User: An arginine on a helix of chorismate mutase from Actinomycetes faces both acidic and hydrophobic side chains of a 63-residue minibinder.

Target: MRVSVRRFSVTVLAALFVTAVAPIHSATATDHPRASLVPLTELSAERVLLADKVAAAKYGTPAPIDDPAREQVVLDTVLTLSIEMGIDPSESVAVFRDQIEANKQVQRHLYALWTAHPELAPTERPDLATEVRPQLDRITRQLLEQLKATDHTRARPSCPARLLATRLFVSHTRNLDPPHRAALDRSLTSACD

Starting binder: MTPYEELLDLIDMMEETGSKKEFDRLFRRFKRVIAEHAPDDPVSDDERDRIRRPDDDQRRRNA

Predicted complex (target, then binder):
């Protein structure tokens, strides 16, 4: 009767399962030696480009570009989400002030362009509720996720150089024109420490 | 290697070097790569002033 030898083969298999589960979360959770600013910058570029639709919906109406009450609603939402996600609310609110100002900068540019060149003005008005707000809501959450994911990179002394390189890369790949490139820069003014 | 990857490698080397002379050489190359690949969108004076060297805390914060 020889049963003593087989009892150990099963133990080896169990050890392999444990190893595969634990290390993955630890290995990726805090790794940042090259944490990319590209997703953050791409989301800011998307938000900057959505300002075109906001301007097209509002041009020729009484709706103001500067709307402190509406801007405060956005910042209050950012504050609430930041607390829920474990992000420093003062950092995220500062970044979203930049996002708001960049959006308004694009709108002012387009209003001036269309006033000087009426043939370039939009002929149809986008529906903000169906064509813009769902995208803004998605981008708001994804920007906050990226602020959390890049916390270490944004604290490094090299962050301004990394952000410059990244903005040039994103501006090139998205073929941004000068007003949208300037707005992208404005949108990320507070991104580094 | 793309220009973006080269810029990131230069930034990493600038962070790692303890040599001021080597840092200055890397920074000049960083600026040259930007000028070569974004000639219609040069780095503004404000952007250059925001770029910090890794050891830039030698400061003095004096004011």
């Amino acid at each position: 009767m020889r049963v003593s030898v087989r009892r150990f083969s099963v133990t080896v298999l169990a050890a392999l399962f444990v190893t595969a589960v634990a290390p993955i979360h630890s290995a990726t959770a805090t790794d940042h030696p090259r944490a990319s600013l590209v997703p953050l910058t791409e989301l800011s570029a998307e938000r900057v480009l959505l300002a075109d639709k906001v301007a097209a919906a509002k041009y020729g109406t009484p709706a103001p570009i500067d709307d402190p009450a509406r801007e405060q609603v956005v910042l209050d939402t950012v504050l609430t989400l930041s607390i829920e996600m474990g992000i420093d609310p003062s950092e995220s609110v500062a970044v979203f002030r930049d996002q708001i100002e960049a959006n308004k900068q694009v709108q002012r540019h387009l209003y001036a362009l269309w006033t000087a060149h009426p043939e370039l003005a939009p002929t149809e008005r986008p529906d903000l509720a169906t064509e813009v707000r769902p995208q803004l809501d998605r981008i708001t959450r994804q920007l906050l996720e990226q602020l959390k994911a890049t916390d270490h990179t944004r604290a490094r002394p090299s962050c301004p150089a990394r952000l410059l390189a990244t903005r040039l890369f994103v501006s090139h790949t998205r073929n941004l024109d000068p007003p949208h490139r300037a707005a992208l820069d404005r949108s990320l003014t507070s991104a580094c420490d | 290697m793309t220009p973006y990857e080269e810029l990131l490698d230069l930034i990493d080397m600038m962070e790692e070097t303890g040599s001021k002379k080597e840092f200055d050489r890397l920074f000049r190359r960083f600026k040259r790569v930007i000028a070569e690949h974004a000639p219609d969108d040069p780095v503004s004076d404000d952007e250059r002033d925001r770029i910090r060297r890794p050891d830039d805390d030698q400061r003095r914060r004096n004011a």

How do they meet?

Expert: That arginine is target Arg162, which meets the binder's first helix. The binder's second helix, following loop and third helix lie around target Pro160, Leu164 and Leu168. All structures and outcomes here come from comparing computed predictions, and none is measured.

User: In the first trial, does p.Ile51Trp reduce affinity?

Expert: No, predicted affinity stays about the same. Binder Ile51, in the third helix, touches target Ala161, and tryptophan also reaches Pro157 and Ser158. However, the binder shifts and loses salt bridges to target Arg167 and Arg181, perhaps cancelling the gain. The start remains the running best.

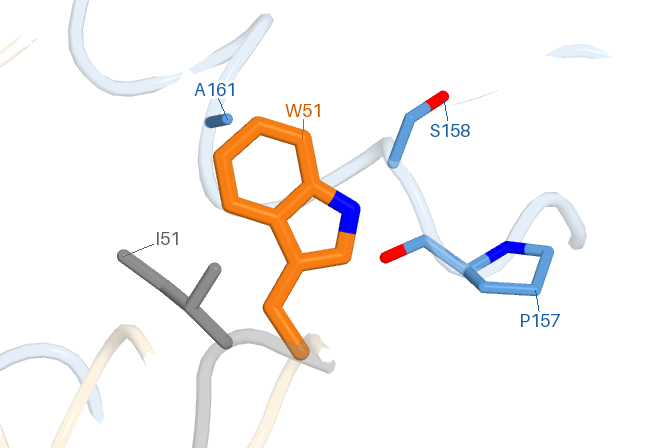
The p.Ile51Trp substitution beside target Pro157, Ser158 and Ala161, with the old side chain gray, the new one orange and target residues blue. Each close-up shows one of several predicted models, with close polar atoms joined by dashes; the text follows the consensus of the predictions, so the two can differ.

User: Is p.Tyr4Met an improvement over the running best?

Expert: No, it is a large predicted step backward. Binder Tyr4, in the first helix, rests against target Val38, Ala165, Thr166 and Phe169 and hydrogen-bonds to Thr166. Methionine yields no reliable placement, suggesting that a flexible chain cannot replace the ring.

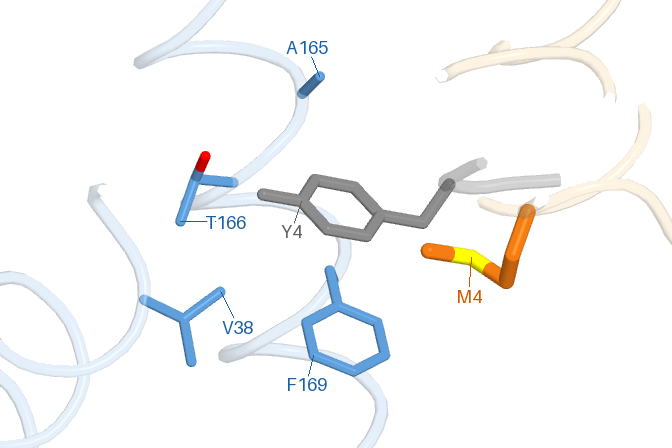
The p.Tyr4Met variant overlaid on the earlier pose, with target Val38, Ala165, Thr166 and Phe169.

User: Describe how p.Glu15Leu binds by comparison.

Expert: It is predicted to bind far more weakly. Binder Glu15, in the first helix, forms salt bridges with target Arg156 and Arg162 and a hydrogen bond with Ser158. Leucine can supply neither kind of bond, and the binder's position becomes uncertain.

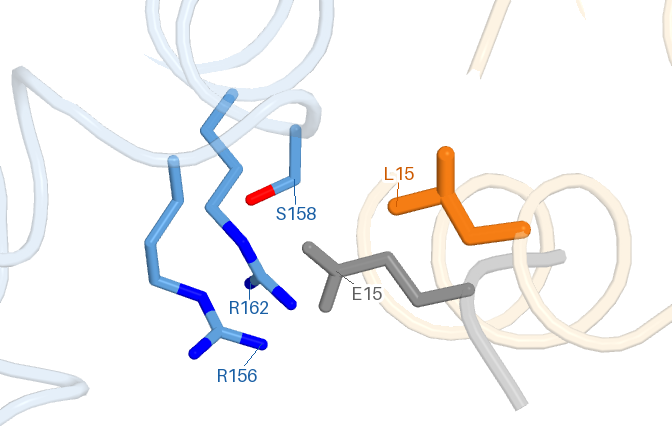
The p.Glu15Leu substitution with target Arg156, Ser158 and Arg162.

User: Tell me whether p.Asp12Arg gains or loses affinity.

Expert: It loses much of its predicted affinity. Binder Asp12, in the first helix, pairs with target Arg162, whereas arginine finds no lasting partner, probably because like charges repel. The binder moves and loses its hydrogen bond to target Thr166.

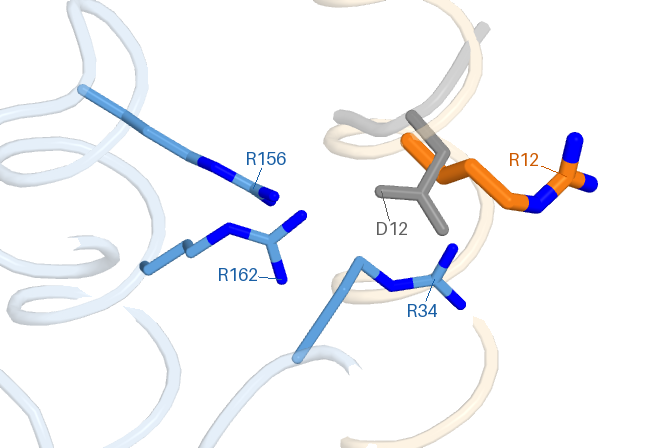
The p.Asp12Arg substitution with target Arg34, Arg156 and Arg162.

User: Explain whether p.Leu7Ile gains or loses affinity.

Expert: It loses predicted affinity. Either side chain touches target Ala165 from the first helix, but binder Phe30 leaves target Leu164, and salt bridges to target Arg167 and Arg181 disappear. The unchanged local contact does not explain these losses.

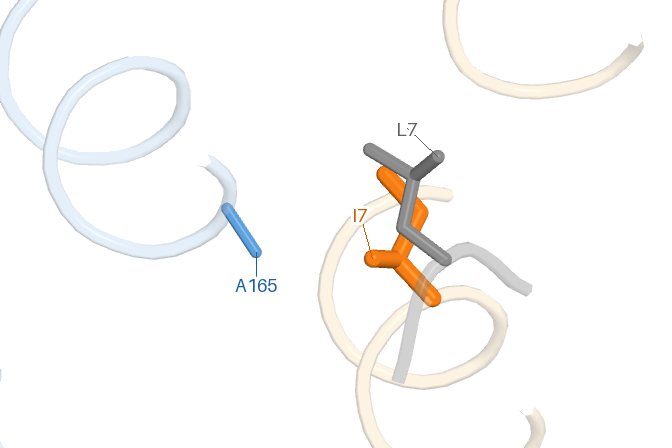
The p.Leu7Ile substitution with target Ala165.

User: Does p.Glu15His reduce affinity?

Expert: Yes, predicted affinity falls sharply. No dependable complex emerges. Histidine is polar but, like leucine, lacks the negative charge that target Arg156 and Arg162 seem to require.

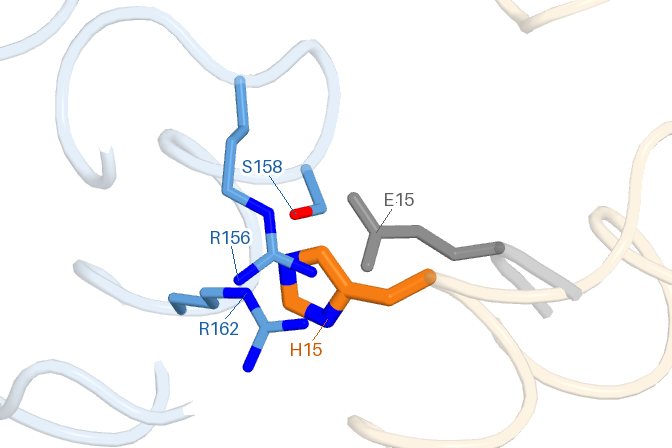
The p.Glu15His variant on the earlier pose, with target Arg156, Ser158 and Arg162.

User: Is p.Ile11Asn an improvement?

Expert: No, it is a major predicted setback. Binder Ile11, in the first helix, lies against target Ala161 and Arg162. With asparagine the binder has no convincing placement, plausibly because a short polar group suits that surface poorly.

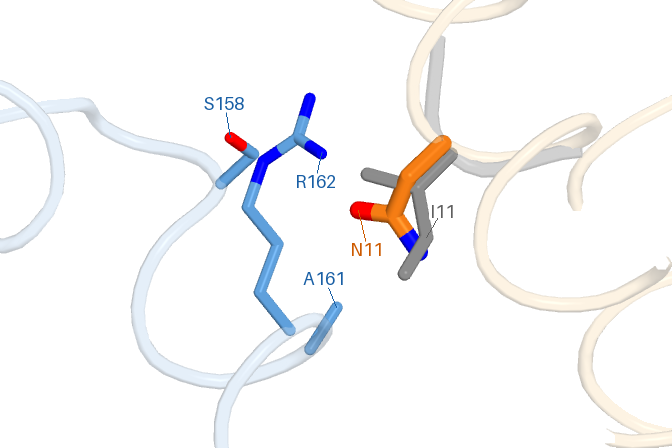
The p.Ile11Asn variant on the earlier pose, with target Ser158, Ala161 and Arg162.

User: Describe how p.Arg50Tyr binds compared with the running best.

Expert: Modelled binding is weaker. Binder Arg50, in the third helix, touches target Pro160 and pairs with Asp185. Tyrosine trades that salt bridge for contact with target Ala161 and Leu164. The pose shifts: binder His37 gains a backbone hydrogen bond to target His172, but binder Ile34 leaves target Leu164. The ring may be awkward to accommodate.

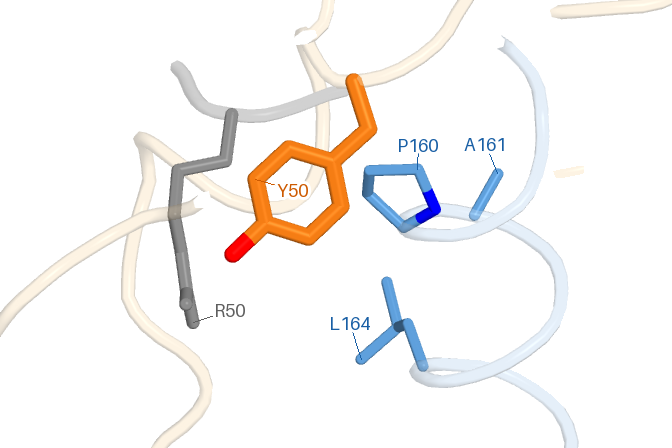
The p.Arg50Tyr substitution with target Pro160, Ala161 and Leu164.

User: Tell me whether p.Asp12Trp gains or loses affinity.

Expert: It loses heavily in the prediction. Tryptophan cannot form the salt bridge to target Arg162, and the pose is unresolved. Together with the arginine result, this suggests that a small acidic residue belongs here.

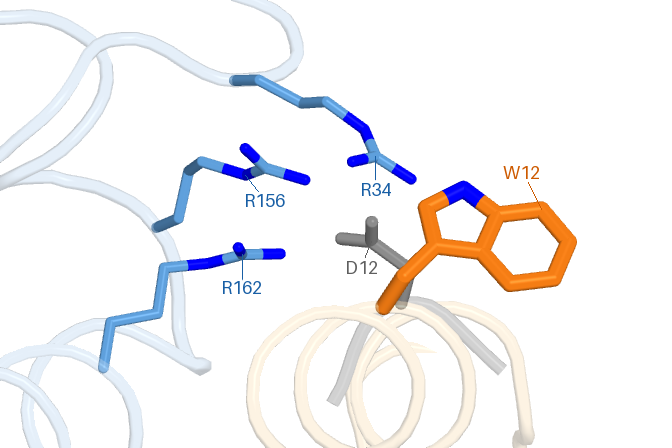
The p.Asp12Trp variant on the earlier pose, with target Arg34, Arg156 and Arg162.

User: Explain whether p.Tyr4Glu gains or loses affinity.

Expert: Computed affinity drops steeply. Glutamate abandons tyrosine's contacts and hydrogen-bonds to target His172 in a shifted pose, while binder Phe30 loses target Leu164. A charge probably fits poorly on the largely hydrophobic patch that tyrosine covers.

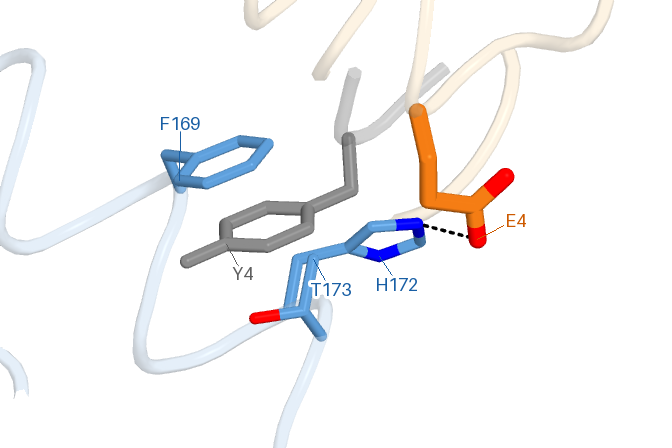
The p.Tyr4Glu substitution with target Phe169, His172 and Thr173.

User: Does p.Tyr4Asn reduce affinity?

Expert: Yes, the predicted reduction is large. The binder cannot be placed with confidence. Asparagine can form hydrogen bonds, but is presumably too small and polar to cover target Val38 and Phe169.

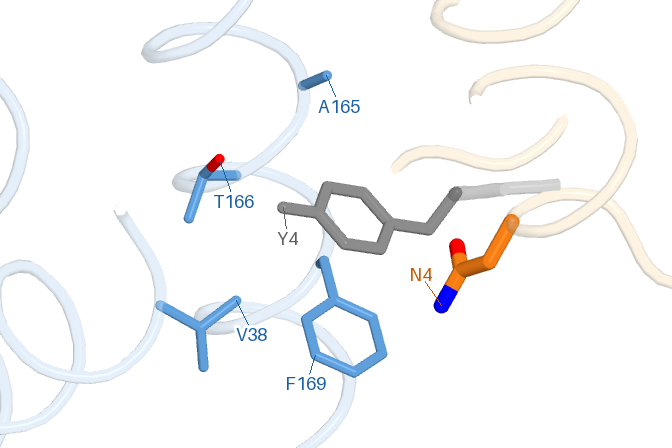
The p.Tyr4Asn variant on the earlier pose, with target Val38, Ala165, Thr166 and Phe169.

User: Is p.Arg50Met an improvement?

Expert: No, it is predicted to be on par. Methionine keeps target Pro160 and adds Ala161, while salt bridges to target Asp185 and, from binder Glu47, to target Arg167 are lost. The charge here seems dispensable, and a flexible chain may fit more easily than tyrosine.

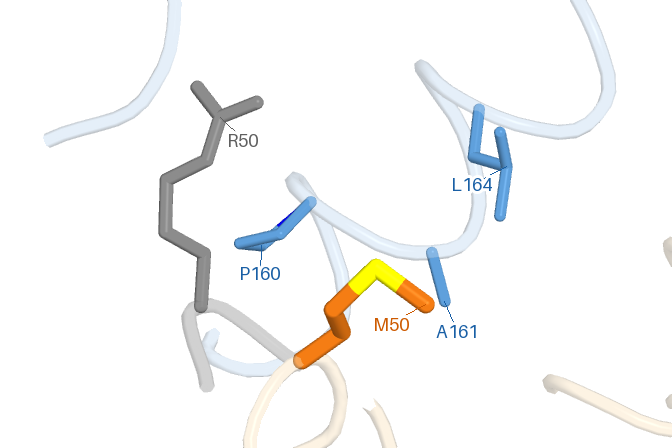
The p.Arg50Met substitution with target Pro160, Ala161 and Leu164.

User: Describe how p.Ile11Glu binds by comparison.

Expert: It is expected to bind more weakly. Glutamate retains isoleucine's contacts and adds a salt bridge to target Arg162, perhaps explaining why it costs less than asparagine. Yet the binder shifts, and its Tyr4 gives up target Val38, Ala165 and the Thr166 hydrogen bond for Leu168 and His172. Binder Leu8 now touches target Ala165.

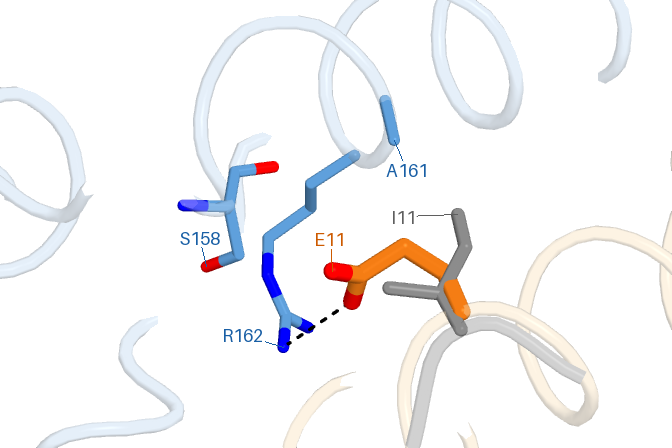
The p.Ile11Glu substitution with target Ser158, Ala161 and Arg162.

User: Tell me whether p.Ala38Tyr gains or loses affinity.

Expert: It gains a great deal of predicted affinity. Binder Ala38, in the loop after the second helix, touches only target Leu168. Tyrosine extends to Phe169 and His172, whose rings likely suit an aromatic neighbor. Binder Asp40 also gains a backbone hydrogen bond to target Arg181, and binder Asp41 a salt bridge to target Arg167. This variant becomes the running best.

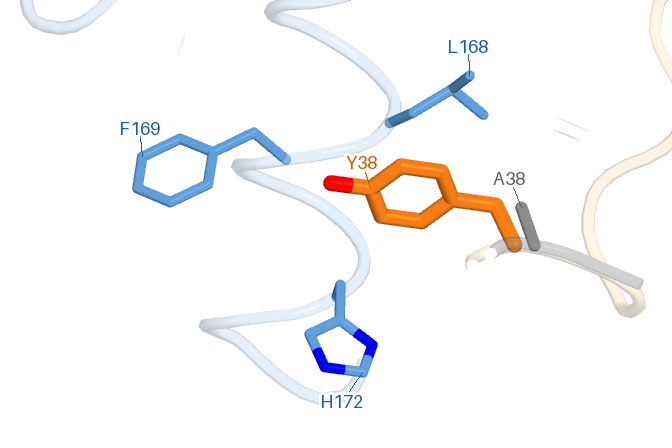
The p.Ala38Tyr substitution with target Leu168, Phe169 and His172.

User: Explain whether adding p.Tyr4Phe gains or loses affinity.

Expert: Neither; predicted affinity is roughly conserved. Phenylalanine covers the same patch without the hydrogen bond to target Thr166, and binder Asp41 loses its pairing with target Arg167. The ring appears to matter more than the hydroxyl. The running best keeps Tyr4.

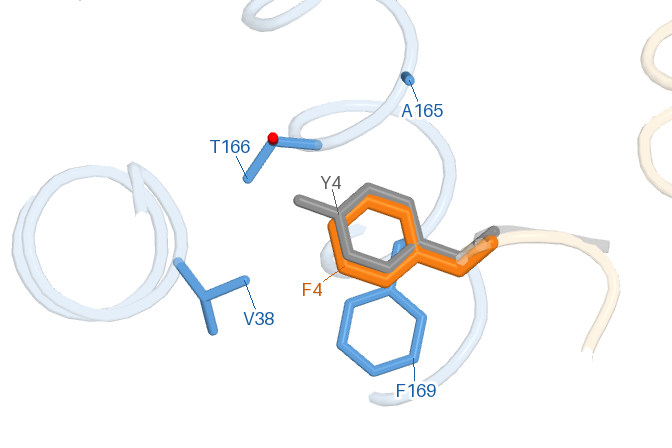
The p.Tyr4Phe substitution with target Val38, Ala165, Thr166 and Phe169.

User: Does p.Asp57Thr reduce affinity?

Expert: No, computed affinity is essentially unchanged. Neither residue at this third-helix position touches the target consistently, and the substitution is not carried forward.

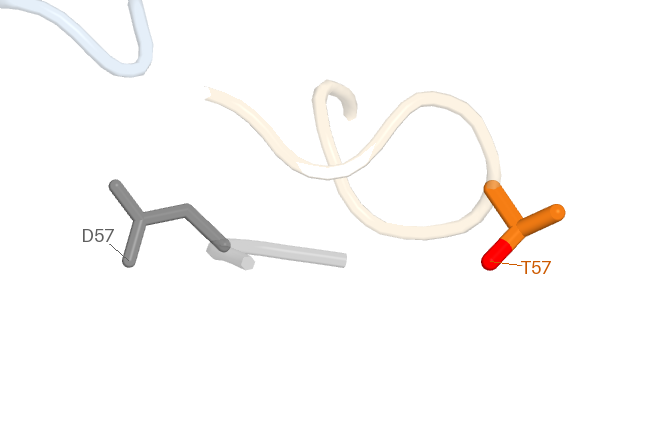
The p.Asp57Thr substitution, with no target residue near enough to draw.

User: Is p.Asp55Leu an improvement over the running best?

Expert: Yes, it is a predicted improvement. Binder Asp55, in the third helix, has no stable target contact, whereas leucine rests on target Ser158. Binder Ile51 gains target Leu164 as binder Phe30 loses it. Binder Glu15 stops packing against target Ser158 but keeps its hydrogen bond, and binder Asp41 releases target Arg167. The new packing apparently outweighs these losses, and the substitution is kept.

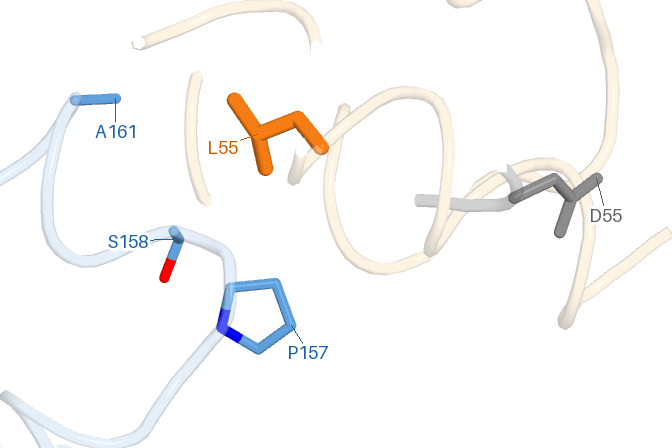
The p.Asp55Leu substitution with target Pro157, Ser158 and Ala161.

User: Which design is best overall?

Expert: The one carrying p.Ala38Tyr and p.Asp55Leu, which is predicted to bind far better than the start.

Final binder: MTPYEELLDLIDMMEETGSKKEFDRLFRRFKRVIAEHYPDDPVSDDERDRIRRPLDDQRRRNA

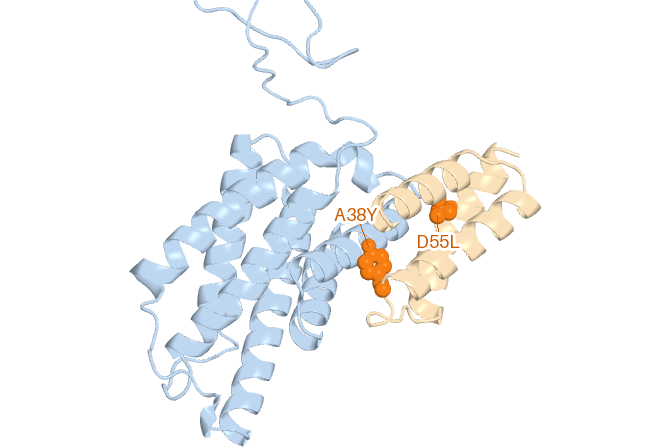
The final complex, with the target pale blue, the binder pale orange and binder Tyr38 and Leu55 as orange spheres.

User: What does this target want from a binder?

Expert: On the binder's first helix, the predictions favor an aromatic ring at position 4, leucine at 7, hydrophobic isoleucine at 11, and acids at 12 and 15 facing target Arg162 and its neighboring arginines. They also favor tyrosine at binder position 38, against target Leu168, Phe169 and His172, and leucine at binder position 55, against target Ser158.

Binder Met50, Trp51 and Thr57 are each tolerated without clear benefit. The predictions disfavor removing the ring at 4, replacing the acids at 12 or 15, or placing isoleucine at 7, polar residues at 11 or tyrosine at 50. A new contact is best judged alongside what the rest of the interface gives up.